# Side-chain swaps in a minibinder against an LmbE family protein

The target is an LmbE family protein from Corynebacterium.

Target sequence: MERELLKPEEIERVLVVVAHPDDAEYGLSVAVNNFTAAGKEVGYLLLTAGEAGICDMEPAKTKTLRADEQRSACAEVGVEHLTILNFPDGEMEYGLEVRKAVAKEIREFKPDTVAVINFEFRASWGINHIDHRITGEAVVDAIRDTDNPWTHRDLSEQPWKADRLLISGSANPTHRLLVSEDDIQAGVRSLEQHKVYLEALPDHPKPADFIPAMVEGEGAEKYLSLQVVNM

Starting binder sequence: HKLTPDEKQLEKAKRVLRIALKMAAFFRLTPAGLIRMVEFYSKRLDKEFGGLPEIVKKLIEKFIDLISQFDVLTEEAFEKMDSFVRNFN

Modelled complex:
């Protein structure tokens, strides 16, 4: 499939919605830095605190630690707006509560663009995490919800229409975003902030080796592939 | 019969290369990106083993050559790469 050059001039406010701390740092944060470096506003919504993510650490401690790491990761890519919700890590259920939580944040933040990571059921070599799948599906439904004044009527926030969805890591990319070396390195530094989490993964490659592996192109022009869906 | 040290190291190298394949599929790495991951894991194995056995060096070298033949990592490409790793002797 031919990938069209994404023109970031049409994007002004981006809400990133992911399930866990670090989810955005596996590639999407490169695009985030591209947007914030151009003066656009980006906010993050995490549906869980990732509290079940470190085997040898109690969830209450993990929650606090990962929130601090995520705040540092956001700072590396120019994001000040971070909201972390308390849906249960690893045990999310699709339903109106998750949709409403996403819809509320969309109506409050008023993004023209919502960004998620890949939520396809199967990758070629594995099944995507249930929390990723639920998050992506809830975002798709919530974007439609937020434009409808009769949906989520108990929310005080006014209807809002987001224009597009960006999906990082899609098997079916439609666009490529020109990114700078500074964007790539911000992505590297952003992932590096998840220090204790990454130390718990002994076979995990270094962020400096991993993040550039997701970027395509030769010479001076580097691109990050994204799927863009007009909503 | 008990595996020799080289046979144990070959089996671990195969498992590690399959991890690199899973990462490339899940995160949609490019062929060049997969080669970077293979090089990363090769360096870790080299330190762990105190030097790579010749059979493991050959596996890694041939695997990188195979990856470089692809312009895009399709599902068919992943099947070919996985088969190569599983069947290498």
């Amino acid at each position: 499939m031919e990938r069209e050059l994404l023109k970031p001039e049409e994007i002004e406010r981006v809400l990133v919605v992911v399930a866990h701390p670090d989810d955005a740092e596996y590639g999407l944060s490169v695009a985030v830095n591209n947007f914030t470096a151009a003066g656009k506003e980006v906010g993050y919504l995490l549906l869980t605190a990732g509290e079940a993510g470190i085997c040898d650490m109690e969830p209450a401690k993990t929650k606090t630690l990962r929130a601090d790491e995520q705040r540092s990761a956001c700072a590396e890519v120019g994001v000040e707006h971070l909201t972390i919700l308390n849906f249960p890590d690893g045990e999310m259920e699709y339903g109106l509560e998750v949709r409403k939580a996403v819809a509320k944040e969309i109506r409050e933040f008023k993004p023209d663009t919502v960004a998620v990571i890949n939520f396809e059921f199967r990758a070629s070599w594995g099944i995507n995490h249930i929390d990723h799948r639920i998050t992506g599906e809830a975002v798709v439904d919530a974007i439609r919800d937020t434009d409808n004044p009769w949906t989520h009527r108990d929310l005080s926030e006014q209807p809002w229409k987001a224009d597009r969805l960006l999906i990082s890591g899609s098997a079916n990319p439609t666009h490529r975003l020109l990114v700078s070396e500074d964007d790539i390195q911000a992505g590297v530094r952003s992932l590096e902030q998840h220090k204790v989490y990454l130390e718990a993964l002994p076979d995990h490659p270094k962020p400096a080796d991993f993040i550039p592996a997701m970027v395509e192109g030769e010479g001076a022009e580097k691109y990050l592939s994204l799927q863009v869906v007009n909503m | 019969h008990k595996l020799t040290p080289d046979e144990k190291q070959l089996e671990k190298a195969k498992r590690v290369l399959r991890i690199a394949l899973k990462m490339a599929a899940f995160f949609r790495l490019t062929p060049a990106g997969l080669i970077r991951m293979v090089e990363f894991y090769s360096k870790r194995l080299d330190k762990e083993f105190g030097g790579l056995p010749e059979i493991v060096k050959k596996l890694i070298e041939k695997f990188i050559d195979l990856i470089s033949q692809f312009d895009v990592l399709t599902e068919e490409a992943f099947e070919k790469m996985d088969s190569f790793v599983r069947n290498f002797n």

All structures and changes in binding described here come from prediction, not measurement.

1. Ala25→Thr + Arg28→Leu ranks far lower than the starting binder, which remains the working design. Before the swaps, Ala25 in helix 1 rests against target Trp125, while loop residue Arg28 forms a salt bridge with target Glu120 and lies along Gly169, Ser170 and Ala171. Afterward, the binder cannot be placed reliably on the target. Leucine cannot pair with a carboxylate, and branched threonine may crowd the tryptophan, so either swap could be responsible.

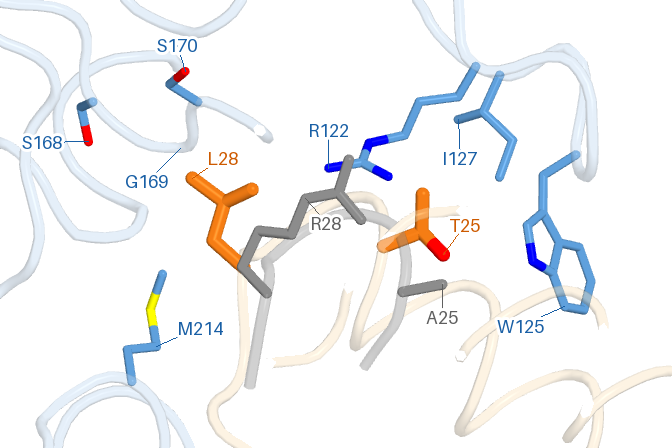
Ala25→Thr + Arg28→Leu, with old side chains gray, new ones orange, and target residues, including Arg122, Trp125 and Gly169, blue. The close-ups each come from a single predicted structure, whose polar contacts are dashed; the text goes by what most predictions agree on, which may be fewer bonds.

2. Arg44→Leu, in helix 2, is predicted to weaken binding greatly. Arg44 has no steady partner on the target in the working design, yet the leucine variant yields no dependable model of the complex. The contacts do not explain this loss, and the swap is dropped.

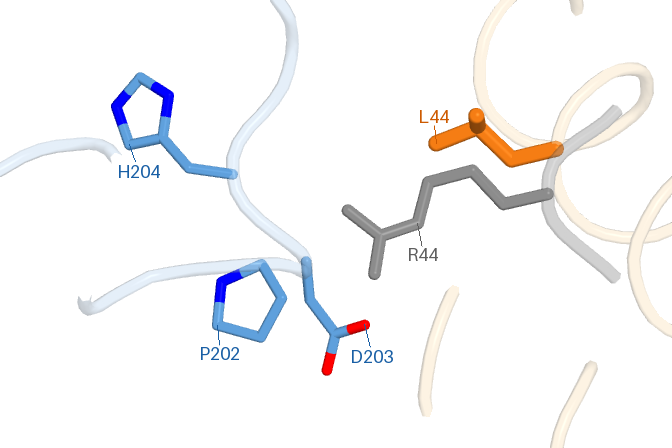
Arg44→Leu, shown with target Pro202, Asp203 and His204.

3. With Leu29→Gln, the design is expected to be a much weaker binder. Leu29, in the loop after helix 1, sits against target Ala213 and Met214, whereas with glutamine the binder's placement becomes uncertain. A polar amide is probably a poor match for these nonpolar side chains, which offer little to replace its hydrogen bonds with water. Leucine stays.

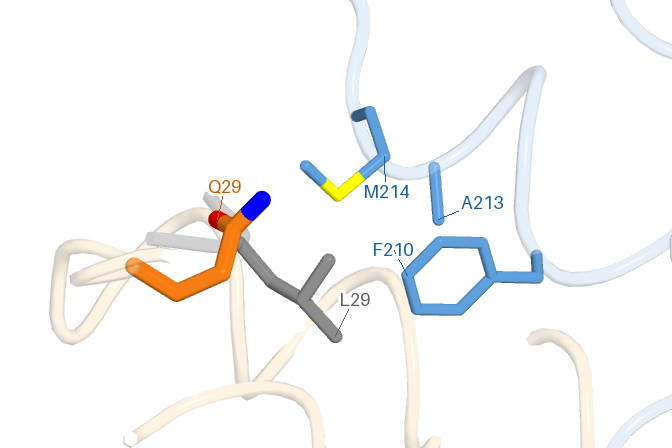
Leu29→Gln beside target Phe210, Ala213 and Met214.

4. Arg44→Lys leaves the ranking about the same. Lysine keeps the positive charge and forms a salt bridge with target Asp203, where arginine had no lasting contact. The new pair may gain only about as much as it costs to strip water from the two charges. The working design is unchanged.

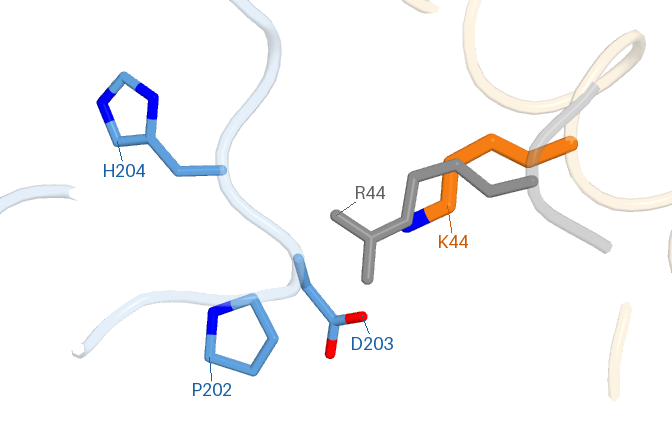
Arg44→Lys, shown with target Pro202, Asp203 and His204.

5. The Phe27→Tyr design is predicted to bind far more tightly and becomes the working design. At this helix 1 position, both rings contact target Tyr26, Phe210 and Met214. The gains appear elsewhere along the helix: binder Ile19 now meets target His204, binder Met23 reaches target Tyr26, and binder Ala25 touches target Ser124. The added hydroxyl has no evident hydrogen-bond partner, so it may act by changing how the helix seats.

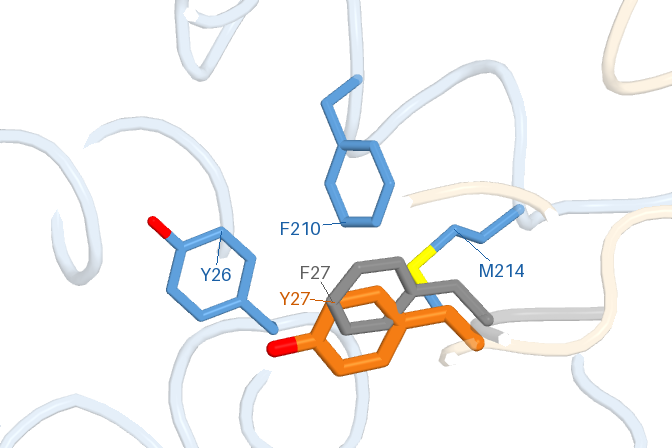
Phe27→Tyr among target Tyr26, Phe210 and Met214.

6. Ala25→Ser + Phe78→Leu is expected to hurt considerably and is not kept. Ala25 and Phe78, the latter in helix 4, both lie against target Ser124 and Trp125, and Ala25 shares a backbone-to-backbone hydrogen bond with Ser124. After the swaps, Ser25 hydrogen-bonds to the backbone of Trp125, and binder Lys22 also reaches that tryptophan, but neither swapped residue touches Ser124. A looser hold on this target loop may explain the result, though this design cannot separate the two swaps.

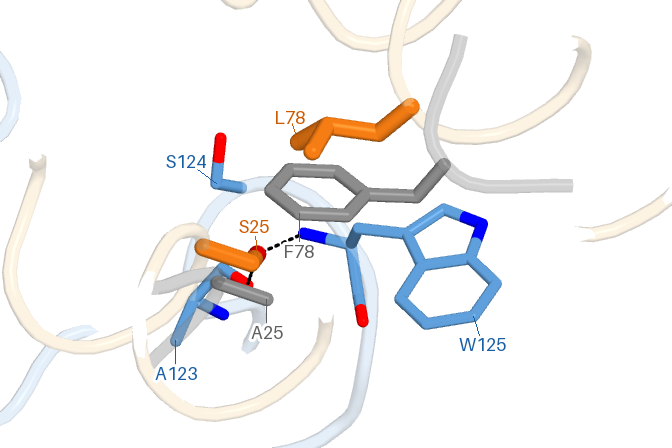
Ala25→Ser + Phe78→Leu next to target Ala123, Ser124 and Trp125.

7. Arg44→Glu ranks higher and is carried forward. With Tyr27 present, Arg44 lies against target Lys206 and forms a salt bridge with Asp209. Glutamate instead puts a negative charge near that aspartate, and the salt bridge from binder Glu75 to target Arg122 also disappears. Both changes look unfavorable, so the contacts do not account for the gain, although attraction to Lys206 could contribute.

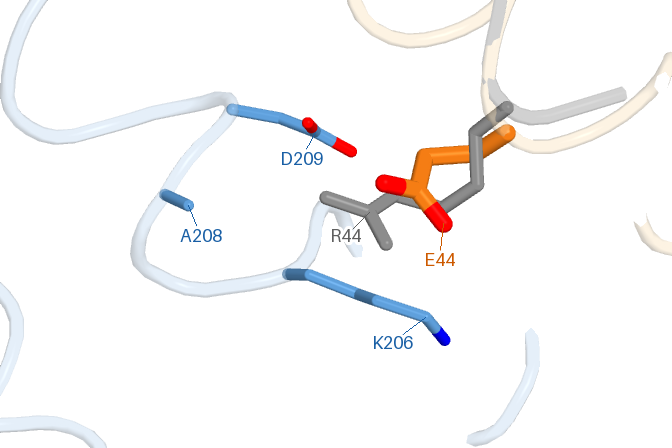
Arg44→Glu near target Lys206, Ala208 and Asp209.

8. Phe78→Leu on its own is predicted to weaken binding, so phenylalanine stays. Leucine still touches target Ser124 and Trp125, and binder Glu75 regains its salt bridge with target Arg122. A flat aromatic ring probably covers the tryptophan better than a smaller, branched side chain can. The loss is milder than in design 6, hinting that Ser25 also mattered there, although the backgrounds differ at position 44.

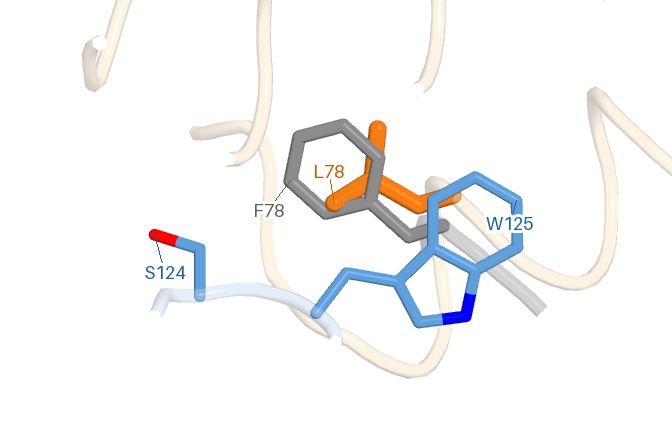
Phe78→Leu beside target Ser124 and Trp125.

9. Phe78→Tyr makes no appreciable difference to predicted binding and is not adopted. Tyrosine keeps the contacts with target Ser124 and Trp125. Taken with the leucine result, this suggests that the ring is what matters and the hydroxyl is merely tolerated.

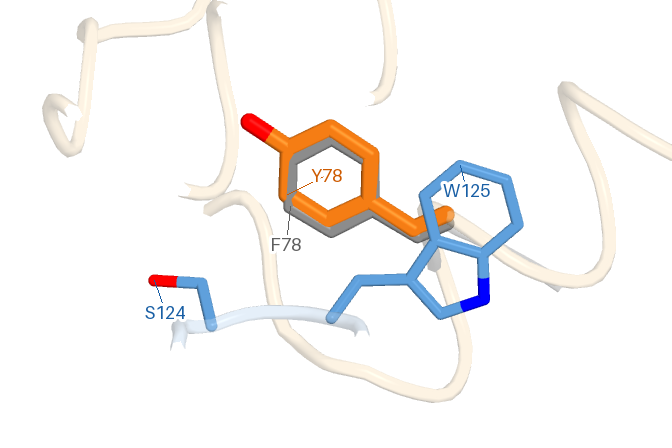
Phe78→Tyr beside target Ser124 and Trp125.

10. With Leu29→Val, the design is predicted to bind more weakly and is set aside. Leucine rests on target Ala213 and Met214, but the shorter valine only grazes them and Phe210. Binder Ile19 and Met37 also lose contact with target His204 and Pro205, respectively, and binder Tyr41 loses its hydrogen bond to the target's Asp203 backbone. Position 29 appears to need reach as well as nonpolar character.

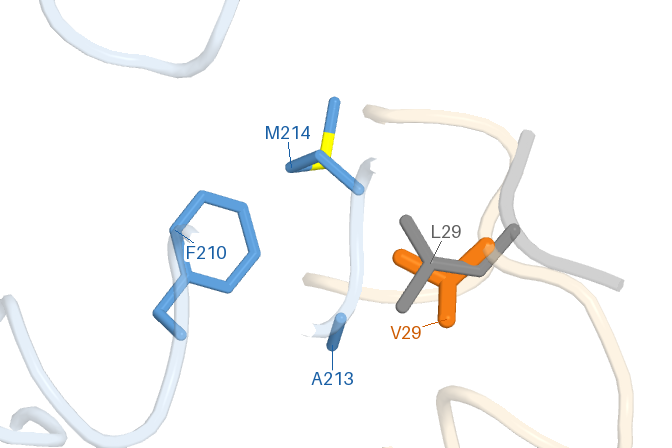
Leu29→Val, shown with target Phe210, Ala213 and Met214.

11. Leu21→Ile + Arg28→Met ranks far lower, and neither swap is kept. In the working design, Arg28 pairs with target Glu120 and hydrogen-bonds to Ser124 and the backbones of Arg122 and Gly169. Methionine, lacking both the charge and the side-chain donors, merely touches Gly169 and Ala171. In helix 1, Ile21 loses leucine's contact with target Trp125, and Ala25 loses its backbone bond to target Ser124. Loss of the arginine network is a plausible cause, consistent with design 1, but neither design isolates it.

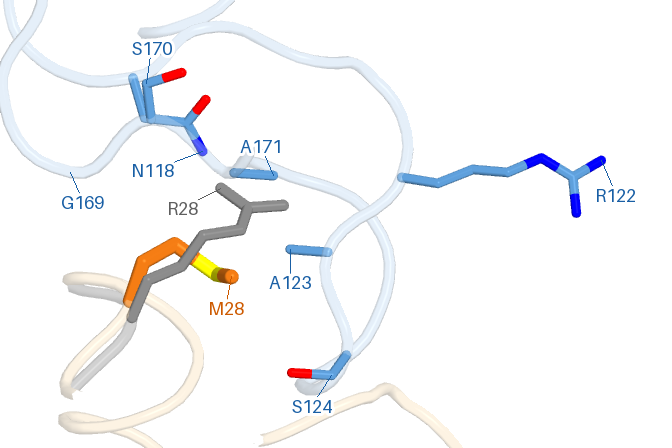
Arg28→Met among target residues including Arg122, Ser124, Gly169 and Ala171.

12. Arg15→Trp, in helix 1, is expected to give a much weaker binder. Tryptophan still contacts target Asp203, but a neutral hydrogen bond replaces the salt bridge. Farther away, binder Phe26, Phe40 and Tyr41 separate from target Asn128, Pro212 and His204, respectively, although binder Glu75 again pairs with target Arg122. The lost charge and a shift imposed by the bulky ring may both contribute. Arginine is retained.

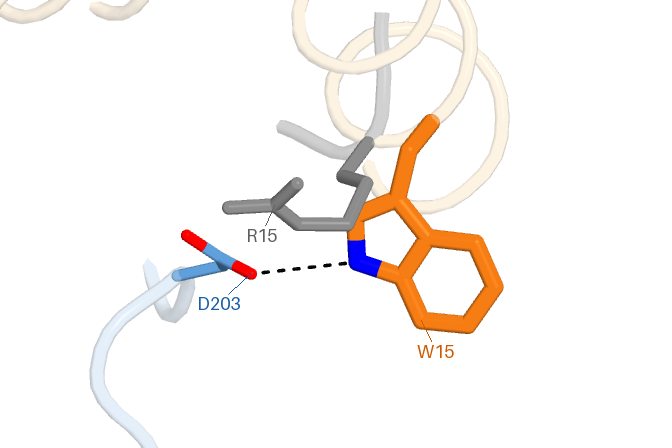
Arg15→Trp next to target Asp203.

13. Phe40→Ser + Tyr41→Ile is predicted to strengthen binding, and both swaps enter the working design. In helix 2, Phe40 lies on target Asp209 and Pro212, while Tyr41 touches target His204 and Pro205 and bonds to the Asp203 backbone. In their place, Ser40 hydrogen-bonds to Asp209, and Ile41 contacts Pro205 and Asp209. Binder Ile19 also gains contact with Pro205. Smaller side chains may let the two surfaces fit more closely, but neither swap can be credited alone.

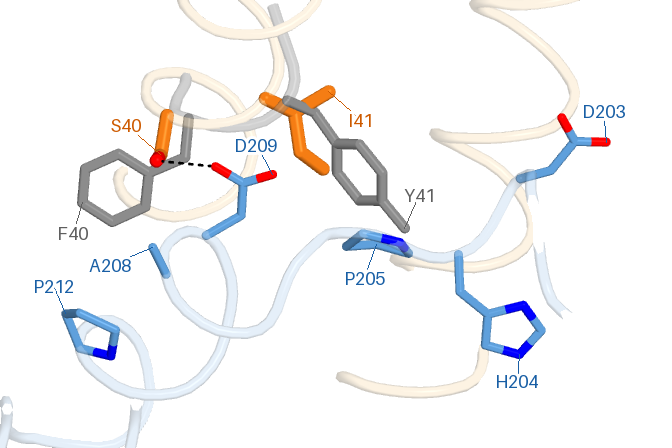
Phe40→Ser + Tyr41→Ile, with target residues including Asp203, Pro205, Asp209 and Pro212.

14. Met23→Trp + Ser40→His is expected to hurt badly and is discarded. Met23, in helix 1, touches target Tyr26, Pro205 and Phe210; tryptophan keeps the first two but trades Phe210 for His204. His40 stays against target Asp209 without serine's hydrogen bond. Binder Phe26 gains target Ile117, but binder Ile19 and Ile41 both lose target Pro205, and binder Thr30 leaves target Glu216. Such scattered changes suggest that added bulk at one or both positions displaces the binder.

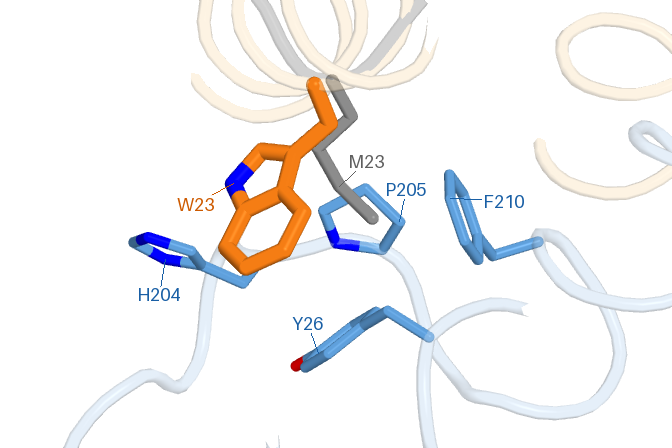
Met23→Trp among target Tyr26, His204, Pro205 and Phe210.

15. Ser40→Gly ranks about level with the working design, which keeps its serine. Glycine makes only glancing contact with target Asp209 and loses the hydrogen bond. Binder Met37 also parts from target Ala213, and binder Ile41 from Asp209. The serine hydrogen bond therefore seems dispensable and is unlikely to explain the gain in design 13.

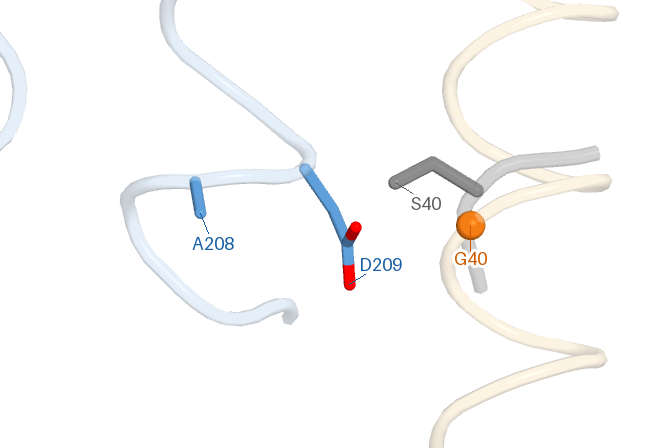
Ser40→Gly near target Ala208 and Asp209.

The best design overall is design 13. It carries Phe27→Tyr + Phe40→Ser + Tyr41→Ile + Arg44→Glu and is predicted to bind far more tightly than the starting binder, through a confidently modelled interface.

Final binder sequence: HKLTPDEKQLEKAKRVLRIALKMAAFYRLTPAGLIRMVESISKELDKEFGGLPEIVKKLIEKFIDLISQFDVLTEEAFEKMDSFVRNFN

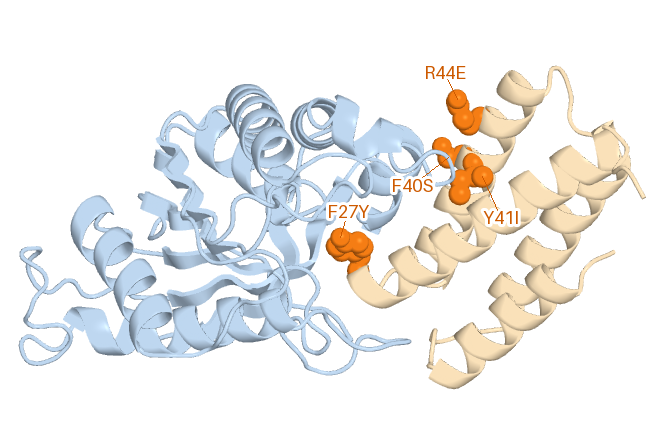
The final complex, with the target pale blue, the binder pale orange, and side chains that differ from the start as orange spheres.

Against this target, the predictions favor a closely fitted, largely nonpolar center. Binder Met23, Tyr27, Leu29 and Met37 together cover target Tyr26, Pro205, Phe210, Ala213 and Met214. Tyrosine is strongly preferred to phenylalanine at 27, and leucine at 29 outranks both shorter valine and polar glutamine. Against target Ser124 and Trp125, the favored arrangement has an aromatic ring at binder position 78 and keeps alanine at 25.

Among the polar contacts, the predictions favor arginine at 15, paired with target Asp203, and probably arginine at 28, bonded to target Glu120 and nearby backbone. On helix 2, serine or glycine at 40 together with isoleucine at 41 does better than the original aromatic pair. Position 44 accepts charged side chains, with glutamate preferred, and fares poorly with leucine for reasons the contacts leave unclear.

The predictions also argue against tryptophan at 15 and leucine at 78. Larger residues at 23 or 25 and uncharged ones at 28 look risky too, though that evidence comes only from paired swaps.